The target is an archaeal (2Fe-2S)-binding protein, or possibly one domain of it. Its site combines a cysteine-bearing loop with a neighbouring helical stretch, and the binder is a nanobody of 116 residues.

Target sequence: MAKVYIINDDKWVDVPDGENLGKLDGQSSILFACHEGVCGSCLSHIVEGKENLEEPSDYEKQMLEMMGASEDQRLLCITKIKGGEVKVKQ

Starting nanobody: EVQLVESGGGLVQAGGSLRLFCAASGFTISDYTLAWLRQAPGKRREWVALIYSDGTTYYADSVKDRFTISRDNAKNTVSLQMNSLKPEDTAIYFCARLSREEGMLWGQGTQVTVSS

Backbone model:
């Protein structure tokens, strides 16, 4: 089980290894809406554990570029966690 | 060749309506999520509306209740009905096909200008 620390909520959420972080929807204060990466609701800062996330797909890279995201931000609804621990902030 | 072509843009007074069209060629829209995005002068491109393959729709808060996205799988087209237009809706509007495997495809856009 991978673990995601939600800084906004000061809590950990367990997710299966290899899982899409869109699974966090409804389990924290992190906002999700479209689940397609277009609306930007799930855009979050990766504070720690970036290496435990799969690299952004070409699709995610296009979306991040379009919305002018910082290098430390990911669209969680289309981001997969390989395992281990990640800390995120919205 | 795979492409999307937007049309129907123009100049319209505030409070008016306009209908945009998007014709897809080189692929069938049936299984894709389609979207409209827009880019105002000096701003980043932003999403406006989505329509999923099952016909479910999702709108940006700024256009909710004023804009309606529709798809016509038989004609291979997507449209955007825009009502109660405001000067802040002035932008180039882009039709897009969303695909996690193939990336995002969009057309050249169509200009919508809303005068006060």
């Amino acid at each position: 089980m991978a673990k995601v620390y939600i800084i906004n909520d000061d809590k950990w959420v367990d997710v299966p290894d290899g899982e899409n972080l869109g699974k966090l929807d409804g389990q924290s204060s992190i906002l999700f809406a479209c689940h397609e990466g277009v609306c930007g609701s799930c855009l979050s800062h990766i504070v720690e554990g970036k290496e435990n996330l799969e690299e952004p797909s070409d699709y995610e890279k296009q979306m991040l570029e379009m919305m002018g995201a910082s290098e430390d931000q990911r669209l969680l609804c289309i981001t997969k966690i390989k395992g281990g621990e990640v800390k995120v902030k919205q | 060749e795979v492409q999307l072509v937007e049309s129907g843009g123009g100049l319209v007074q505030a409070g008016g309506s306009l209908r945009l069209f998007c014709a897809a060629s080189g692929f069938t829209i049936s299984d894709y999520t389609l979207a409209w995005l827009r880019q105002a002068p000096g701003k980043r491109r932003e999403w406006v509306a989505l329509i999923y393959s099952d016909g479910t729709t999702y709108y940006a808060d700024s256009v909710k209740d004023r804009f309606t996205i529709s798809r016509d799988n038989a004609k291979n087209t997507v449209s955007l009905q825009m009502n109660s237009l405001k000067p802040e809706d002035t932008a180039i509007y882009f039709c897009a096909r969303l695909s996690r495997e193939e990336g995002m495809l969009w057309g050249q856009g169509t200009q919508v200008t809303v005068s006060s």

Numbering runs sequentially along each chain rather than following an antibody scheme. All structures are computed, not measured, as is every judgement that a mutation raises, lowers or preserves binding.

Initially, the binder's CDR2 and framework Trp47 meet the target's loop, Ala33 to Cys39. CDR3 reaches both this loop and the helix around Tyr59, while the binder's Leu37 and Arg45 rest against the target's Met66. Each round mutates the incumbent, the best design so far, and is compared with it. Mutated residues belong to the binder, and their contact partners to the target.

Round 1 makes L98F in CDR3, where leucine lies against Val38 and Tyr59. With this swap, the nanobody ends up a weaker binder in the prediction. No reliable pose emerges, but the ring may be too bulky for the space between loop and helix.

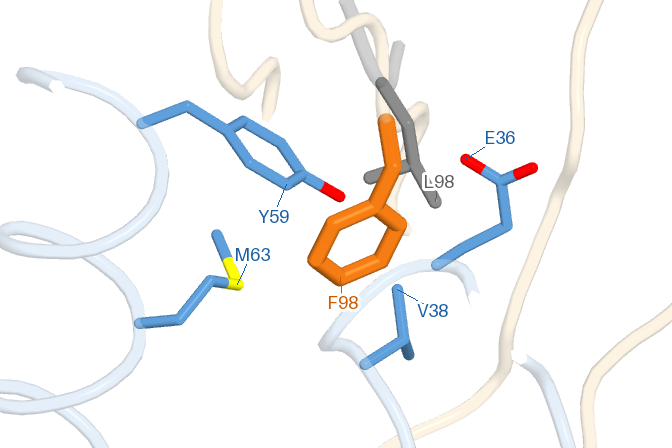
L98F near the target's Val38, Tyr59 and Met63, with the old side chain gray, the new one orange and target residues blue. Only one of the repeated predictions is pictured each time, with dashes for its possible hydrogen bonds; the text follows the consensus of the predictions, so the two can differ.

Round 2 tries G103N at a CDR3 glycine that grazes Tyr59 and Gln62. In short, binding is predicted to worsen. The complex again cannot be modelled with confidence, so no contacts explain the loss.

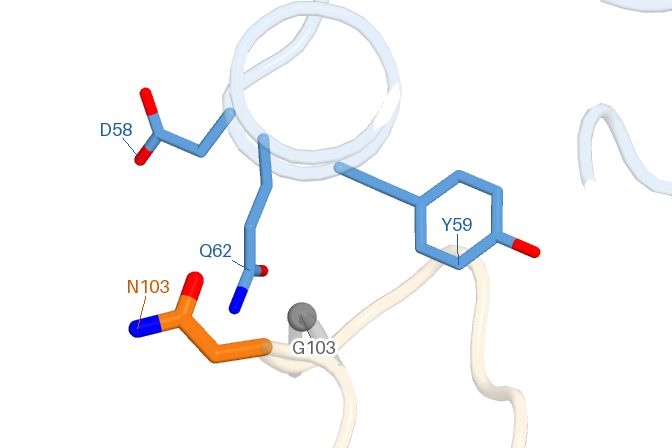
G103N beside the target's Asp58, Tyr59 and Gln62.

Round 3 introduces Y52K in CDR2, where tyrosine hydrogen-bonds to the Cys34 backbone and leans on Glu36. Carrying it, the binder forms a stronger predicted interaction, and the mutation is kept. Lysine preserves both contacts, while the binder's Tyr58 gains a hydrogen bond to the Ala33 backbone and leaves Cys39. A flexible, positive donor plausibly suits the acidic Glu36.

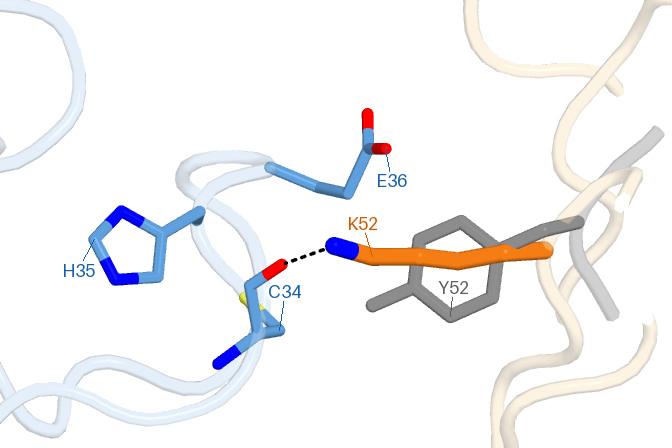
Y52K with the target's Cys34, His35 and Glu36.

Round 4 tests S99V at a CDR3 serine that only brushes Tyr59. Predicted affinity is compromised. Valine makes the same marginal contact, which leaves the decline unexplained.

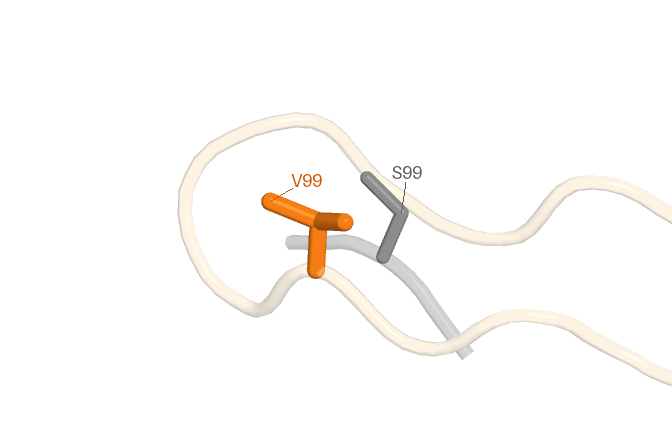
S99V, with no target residue close enough to be drawn.

Round 5 makes R100P in CDR3, where arginine hydrogen-bonds to the His35 backbone and lies against Tyr59 and Ile78. Once it is made, the binder is expected to grip more tightly, and this design becomes the incumbent. Proline gives up the hydrogen bond but keeps both nonpolar contacts. Its ring may supply the necessary packing while stiffening CDR3.

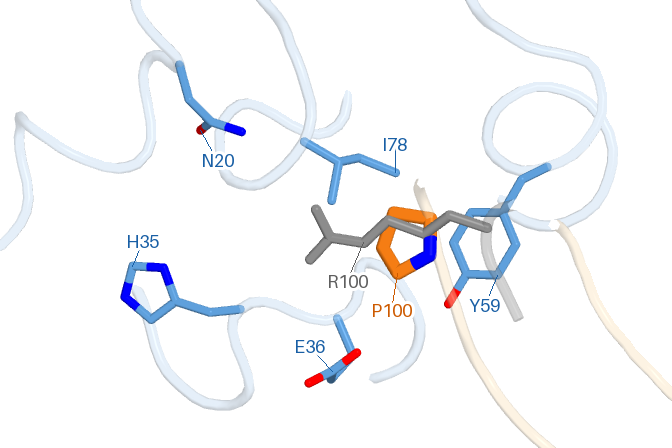
R100P among the target's His35, Glu36, Tyr59 and Ile78.

Round 6 brings M104I to CDR3, where methionine rests on Tyr59 and Met63. The swap yields a stronger predicted binder and is carried forward. Isoleucine adds Gln62 to these contacts, and the binder's Leu98 gains Tyr59 and Met63. The compact, branched side chain probably seats CDR3 more snugly against the helix.

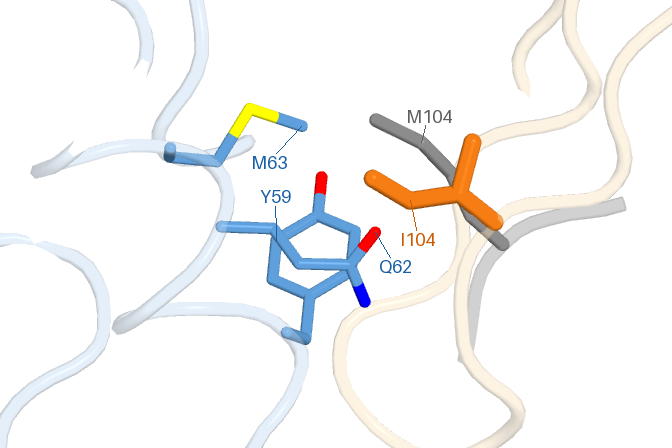
M104I against the target's Tyr59, Gln62 and Met63.

Round 7 tries E101D at a CDR3 glutamate with no persistent partner. The prediction, briefly, is no appreciable change, so the incumbent stands. Aspartate also finds no lasting contact, and shortening an unengaged side chain presumably matters little.

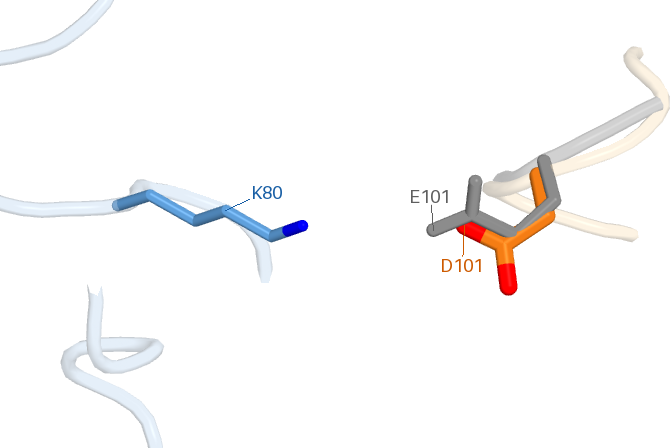
E101D near the target's Lys80.

Round 8 tests K52S. The lysine bonds to the Cys34 backbone and lies along Glu36, with which it now also forms a salt bridge. With serine, the modelled interaction is far weaker. Only a glancing contact with Glu36 survives, and the binder's Pro100 loses Ile78. Serine appears too short to deliver a hydrogen bond to the loop.

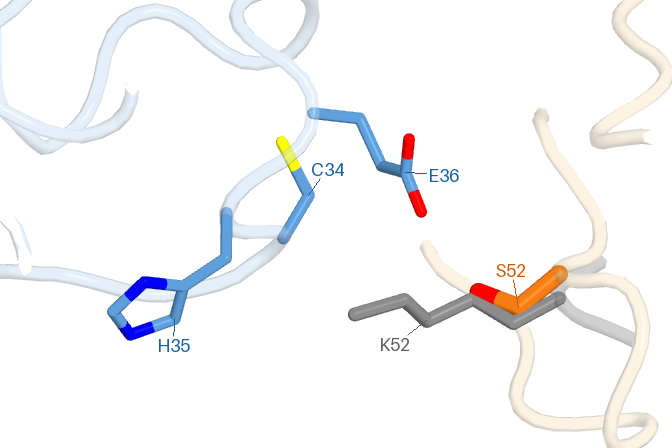
K52S with the target's Cys34, His35 and Glu36.

Round 9 introduces I104E, where isoleucine touches Tyr59, Gln62 and Met63. Predicted affinity is essentially unaltered, and isoleucine stays. Glutamate meets the same residues, although the binder's Leu98 loses Met63 and other contacts shift. Its methylene groups may provide enough packing, suggesting that fit matters more here than strict hydrophobicity.

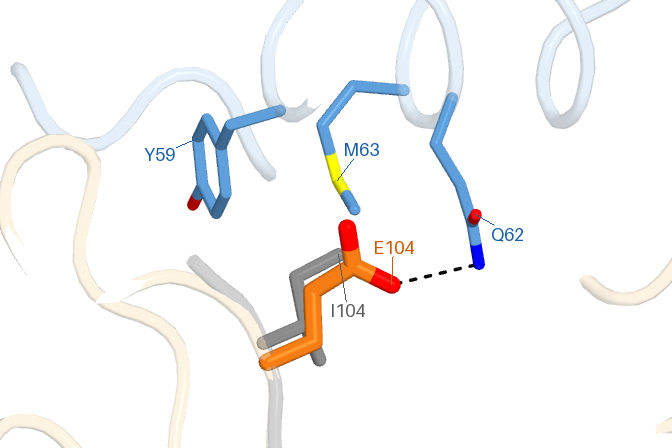
I104E against the target's Tyr59, Gln62 and Met63.

Round 10 makes T33H in CDR1, where threonine touches and hydrogen-bonds to Glu36. The binder is then expected to grip more loosely. Histidine keeps both interactions, but the binder's Leu50 gains Glu36 and Val38 while its Pro100 loses Ile78. The larger ring may nudge the interface out of register.

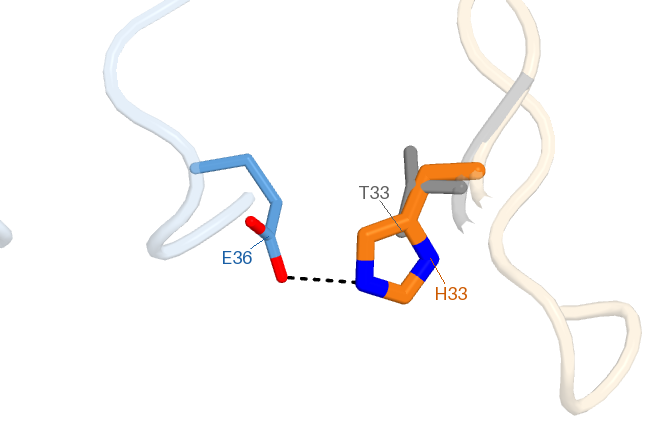
T33H beside the target's Glu36.

Round 11 tries L98P, where leucine now contacts Val38, Tyr59 and Met63. The variant is predicted to bind much like the incumbent and is not adopted. Proline retains Val38 and Tyr59 but not Met63. Taken with L98F, this suggests that the position tolerates a smaller nonpolar residue better than a larger one.

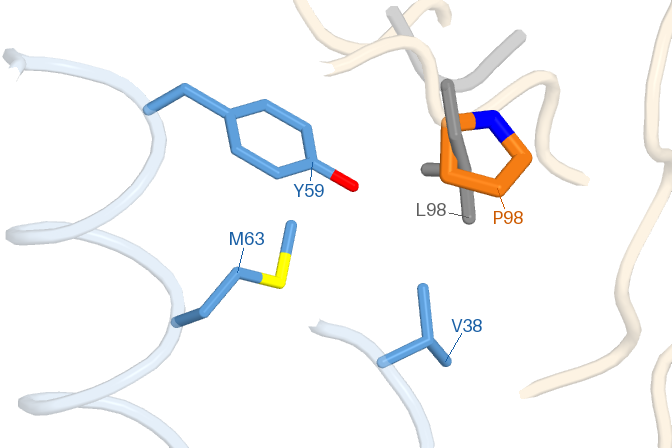
L98P with the target's Val38, Tyr59 and Met63.

Round 12 combines L34I + S99V + G103E. The CDR1 leucine has no stable target contact, and the serine and glycine only skim Tyr59. In brief, better binding is predicted, and all three mutations are kept. Val99 still skims Tyr59, while Ile34 and Glu103 have no regular partner. Elsewhere, the binder's Glu101 gains a salt bridge to Lys80, its Pro100 gains Glu36, and its Trp106 leaves Met66. The benefit may come from a repositioned CDR3, but no single mutation can be credited, and S99V alone was unfavourable.

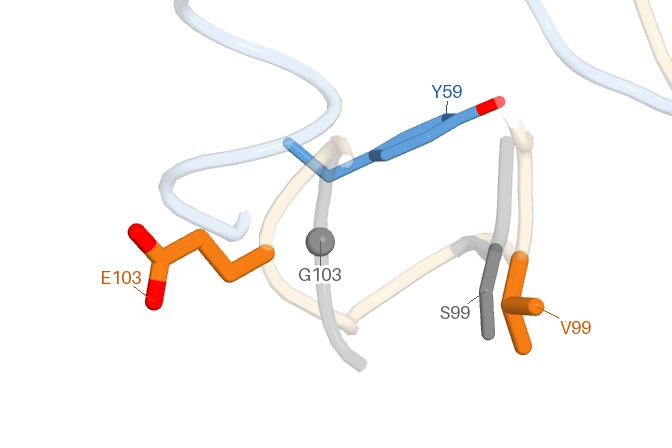
S99V + G103E near the target's Tyr59.

Round 13 tests I104F, with isoleucine currently against Tyr59 and Met63. Carrying phenylalanine, the binder forms a far weaker predicted interaction. The ring touches both residues and Gln62, yet the binder's Trp47 loses its hydrogen bond to the Cys39 backbone, Lys52 its salt bridge, and Leu98 its contact with Met63. Extra bulk at the helix may lever the binder away from the loop.

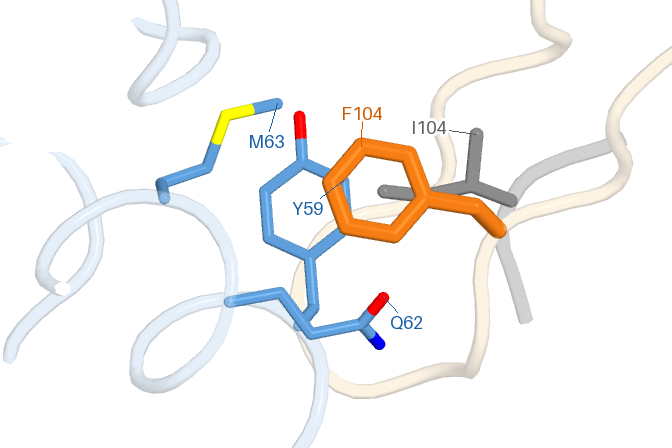
I104F against the target's Tyr59, Gln62 and Met63.

Round 14 makes P100A, where proline touches Glu36, Tyr59 and Ile78. Predicted affinity is severely compromised. Alanine reaches only Tyr59, and the binder's Trp47 again loses its bond to Cys39. Unlike proline and arginine, alanine seems too small to span this surface, and it lacks proline's rigidity.

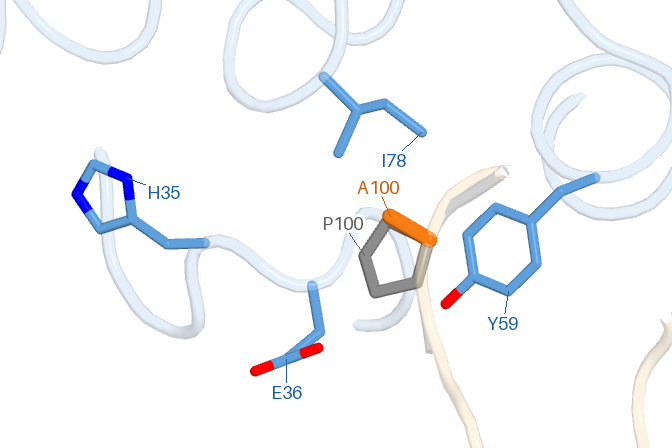
P100A among the target's His35, Glu36, Tyr59 and Ile78.

Round 15 combines T33V + L50F + E101D. The threonine hydrogen-bonds to Glu36, the CDR2 leucine rests on Cys34, and the glutamate pairs with Lys80. Once these are made, a looser grip is expected. Valine touches Glu36 without bonding, phenylalanine spreads over Cys34, Val38 and Cys39, and aspartate trades the salt bridge for a hydrogen bond to Ser57. The binder's Trp47 shifts its backbone bond from Cys39 to Val38. Lost polar contacts may outweigh the added packing, though the individual effects cannot be separated.

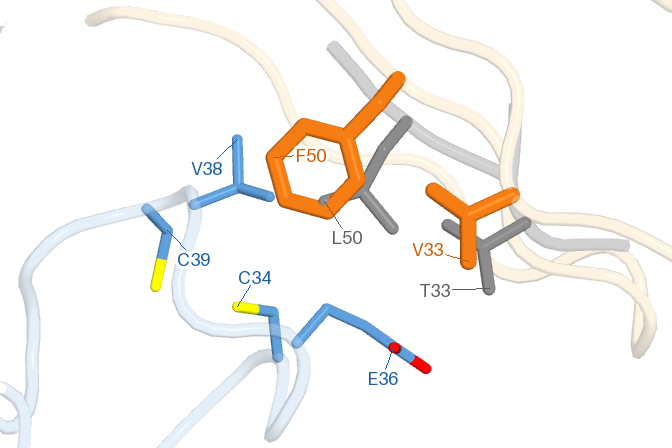
T33V + L50F with the target's Cys34, Glu36, Val38 and Cys39.

Round 16 tries K52F, replacing the lysine that engages Cys34 and Glu36. The nanobody ends up a much weaker binder in the prediction, with no dependable pose. Phenylalanine has neither tyrosine's hydroxyl nor lysine's amine, which supports the inference that this position needs a long hydrogen-bond donor.

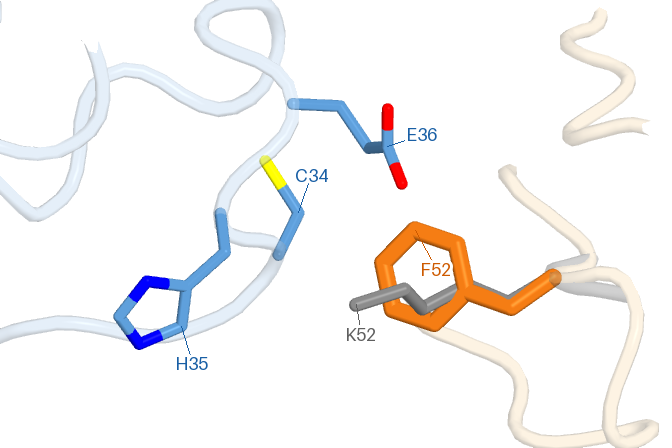
K52F laid onto the earlier design's pose, beside the target's Cys34, His35 and Glu36.

Round 17 introduces Y58L in CDR2, where tyrosine covers Ala33 and Cys34 and bonds to the Ala33 backbone. Put briefly, predicted binding is about the same, and tyrosine remains. Leucine covers both residues without the hydrogen bond, while the binder's Leu50 loses Cys34 and Lys52 loses its salt bridge. Nonpolar coverage appears to be what matters here, and even that salt bridge seems dispensable in this setting.

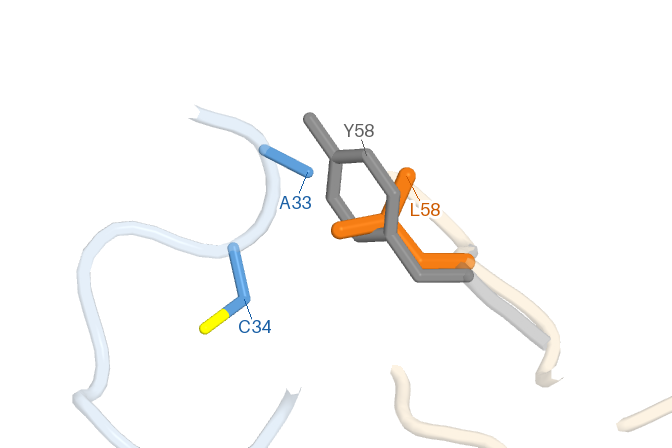
Y58L over the target's Ala33 and Cys34.

Round 18 combines T33V + Y58D + E102D. The threonine bonds to Glu36, the tyrosine covers Ala33 and Cys34, and the CDR3 glutamate grazes Tyr59. The resulting interaction is predicted to be far weaker. Val33 loses the hydrogen bond, Asp58 scarcely reaches the loop, and Asp102 remains marginal. The binder's Trp47 also loses its bond to Cys39, and Leu50 leaves Cys34. Uncovering the loop is a plausible cause, but no mutation is isolated.

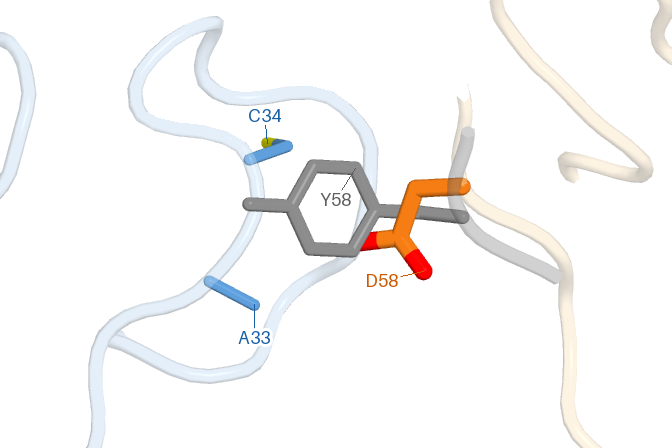
Y58D beside the target's Ala33 and Cys34.

Round 19 tests I104S at the isoleucine resting on Tyr59 and Met63. Predicted affinity is reduced. Serine only brushes Tyr59 and Gln62, so it is probably too small to fill the space that isoleucine or glutamate occupies.

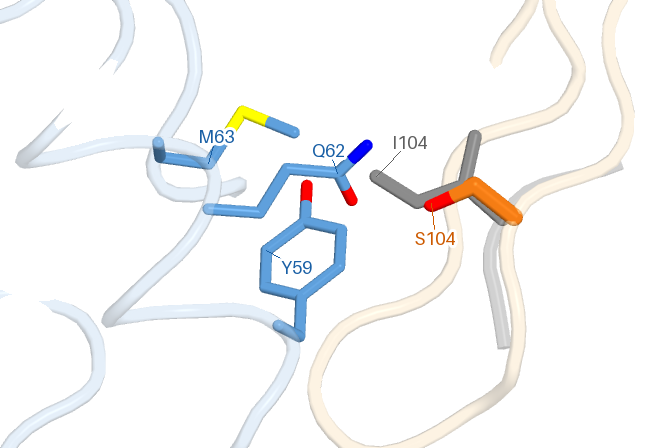
I104S near the target's Tyr59, Gln62 and Met63.

The best design overall is that of round 12, carrying L34I + Y52K + S99V + R100P + G103E + M104I. It is predicted to bind far better than the starting nanobody, and its interface is modelled with confidence.

Final sequence: EVQLVESGGGLVQAGGSLRLFCAASGFTISDYTIAWLRQAPGKRREWVALIKSDGTTYYADSVKDRFTISRDNAKNTVSLQMNSLKPEDTAIYFCARLVPEEEILWGQGTQVTVSS

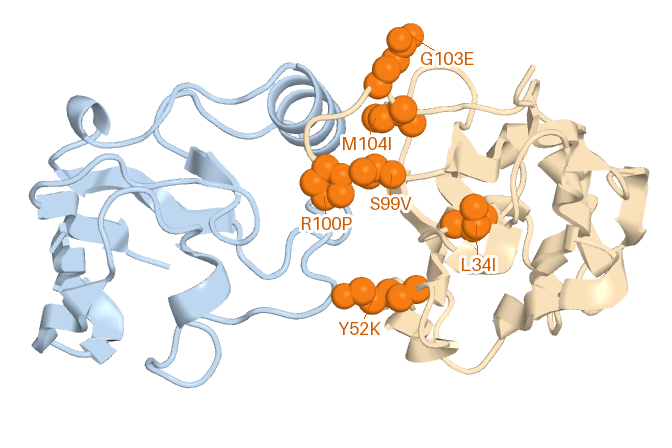
The whole final complex, with the target pale blue, the binder pale orange and side chains that differ from the start as orange spheres.

At the target's loop, the predictions favour a long hydrogen-bond donor at binder position 52, best served by lysine, to reach the Cys34 backbone and Glu36. They favour a small donor such as threonine at 33, and tyrosine or leucine at 58 to cover the target's Ala33 and Cys34. The binder's Trp47 is never mutated, but every variant that loses its bond to the Cys39 backbone is predicted to bind worse.

Around the helix, they favour a modest nonpolar residue at binder position 98, proline at 100 against Tyr59 and Ile78, and a medium-sized side chain such as isoleucine at 104. The best design also pairs its Glu101 with Lys80 and retains framework contacts with Met66, although the value of these is not tested alone. The choices to avoid are phenylalanine at 52, 98 or 104, histidine at 33, and side chains too short to reach the target at 52, 100 or 104.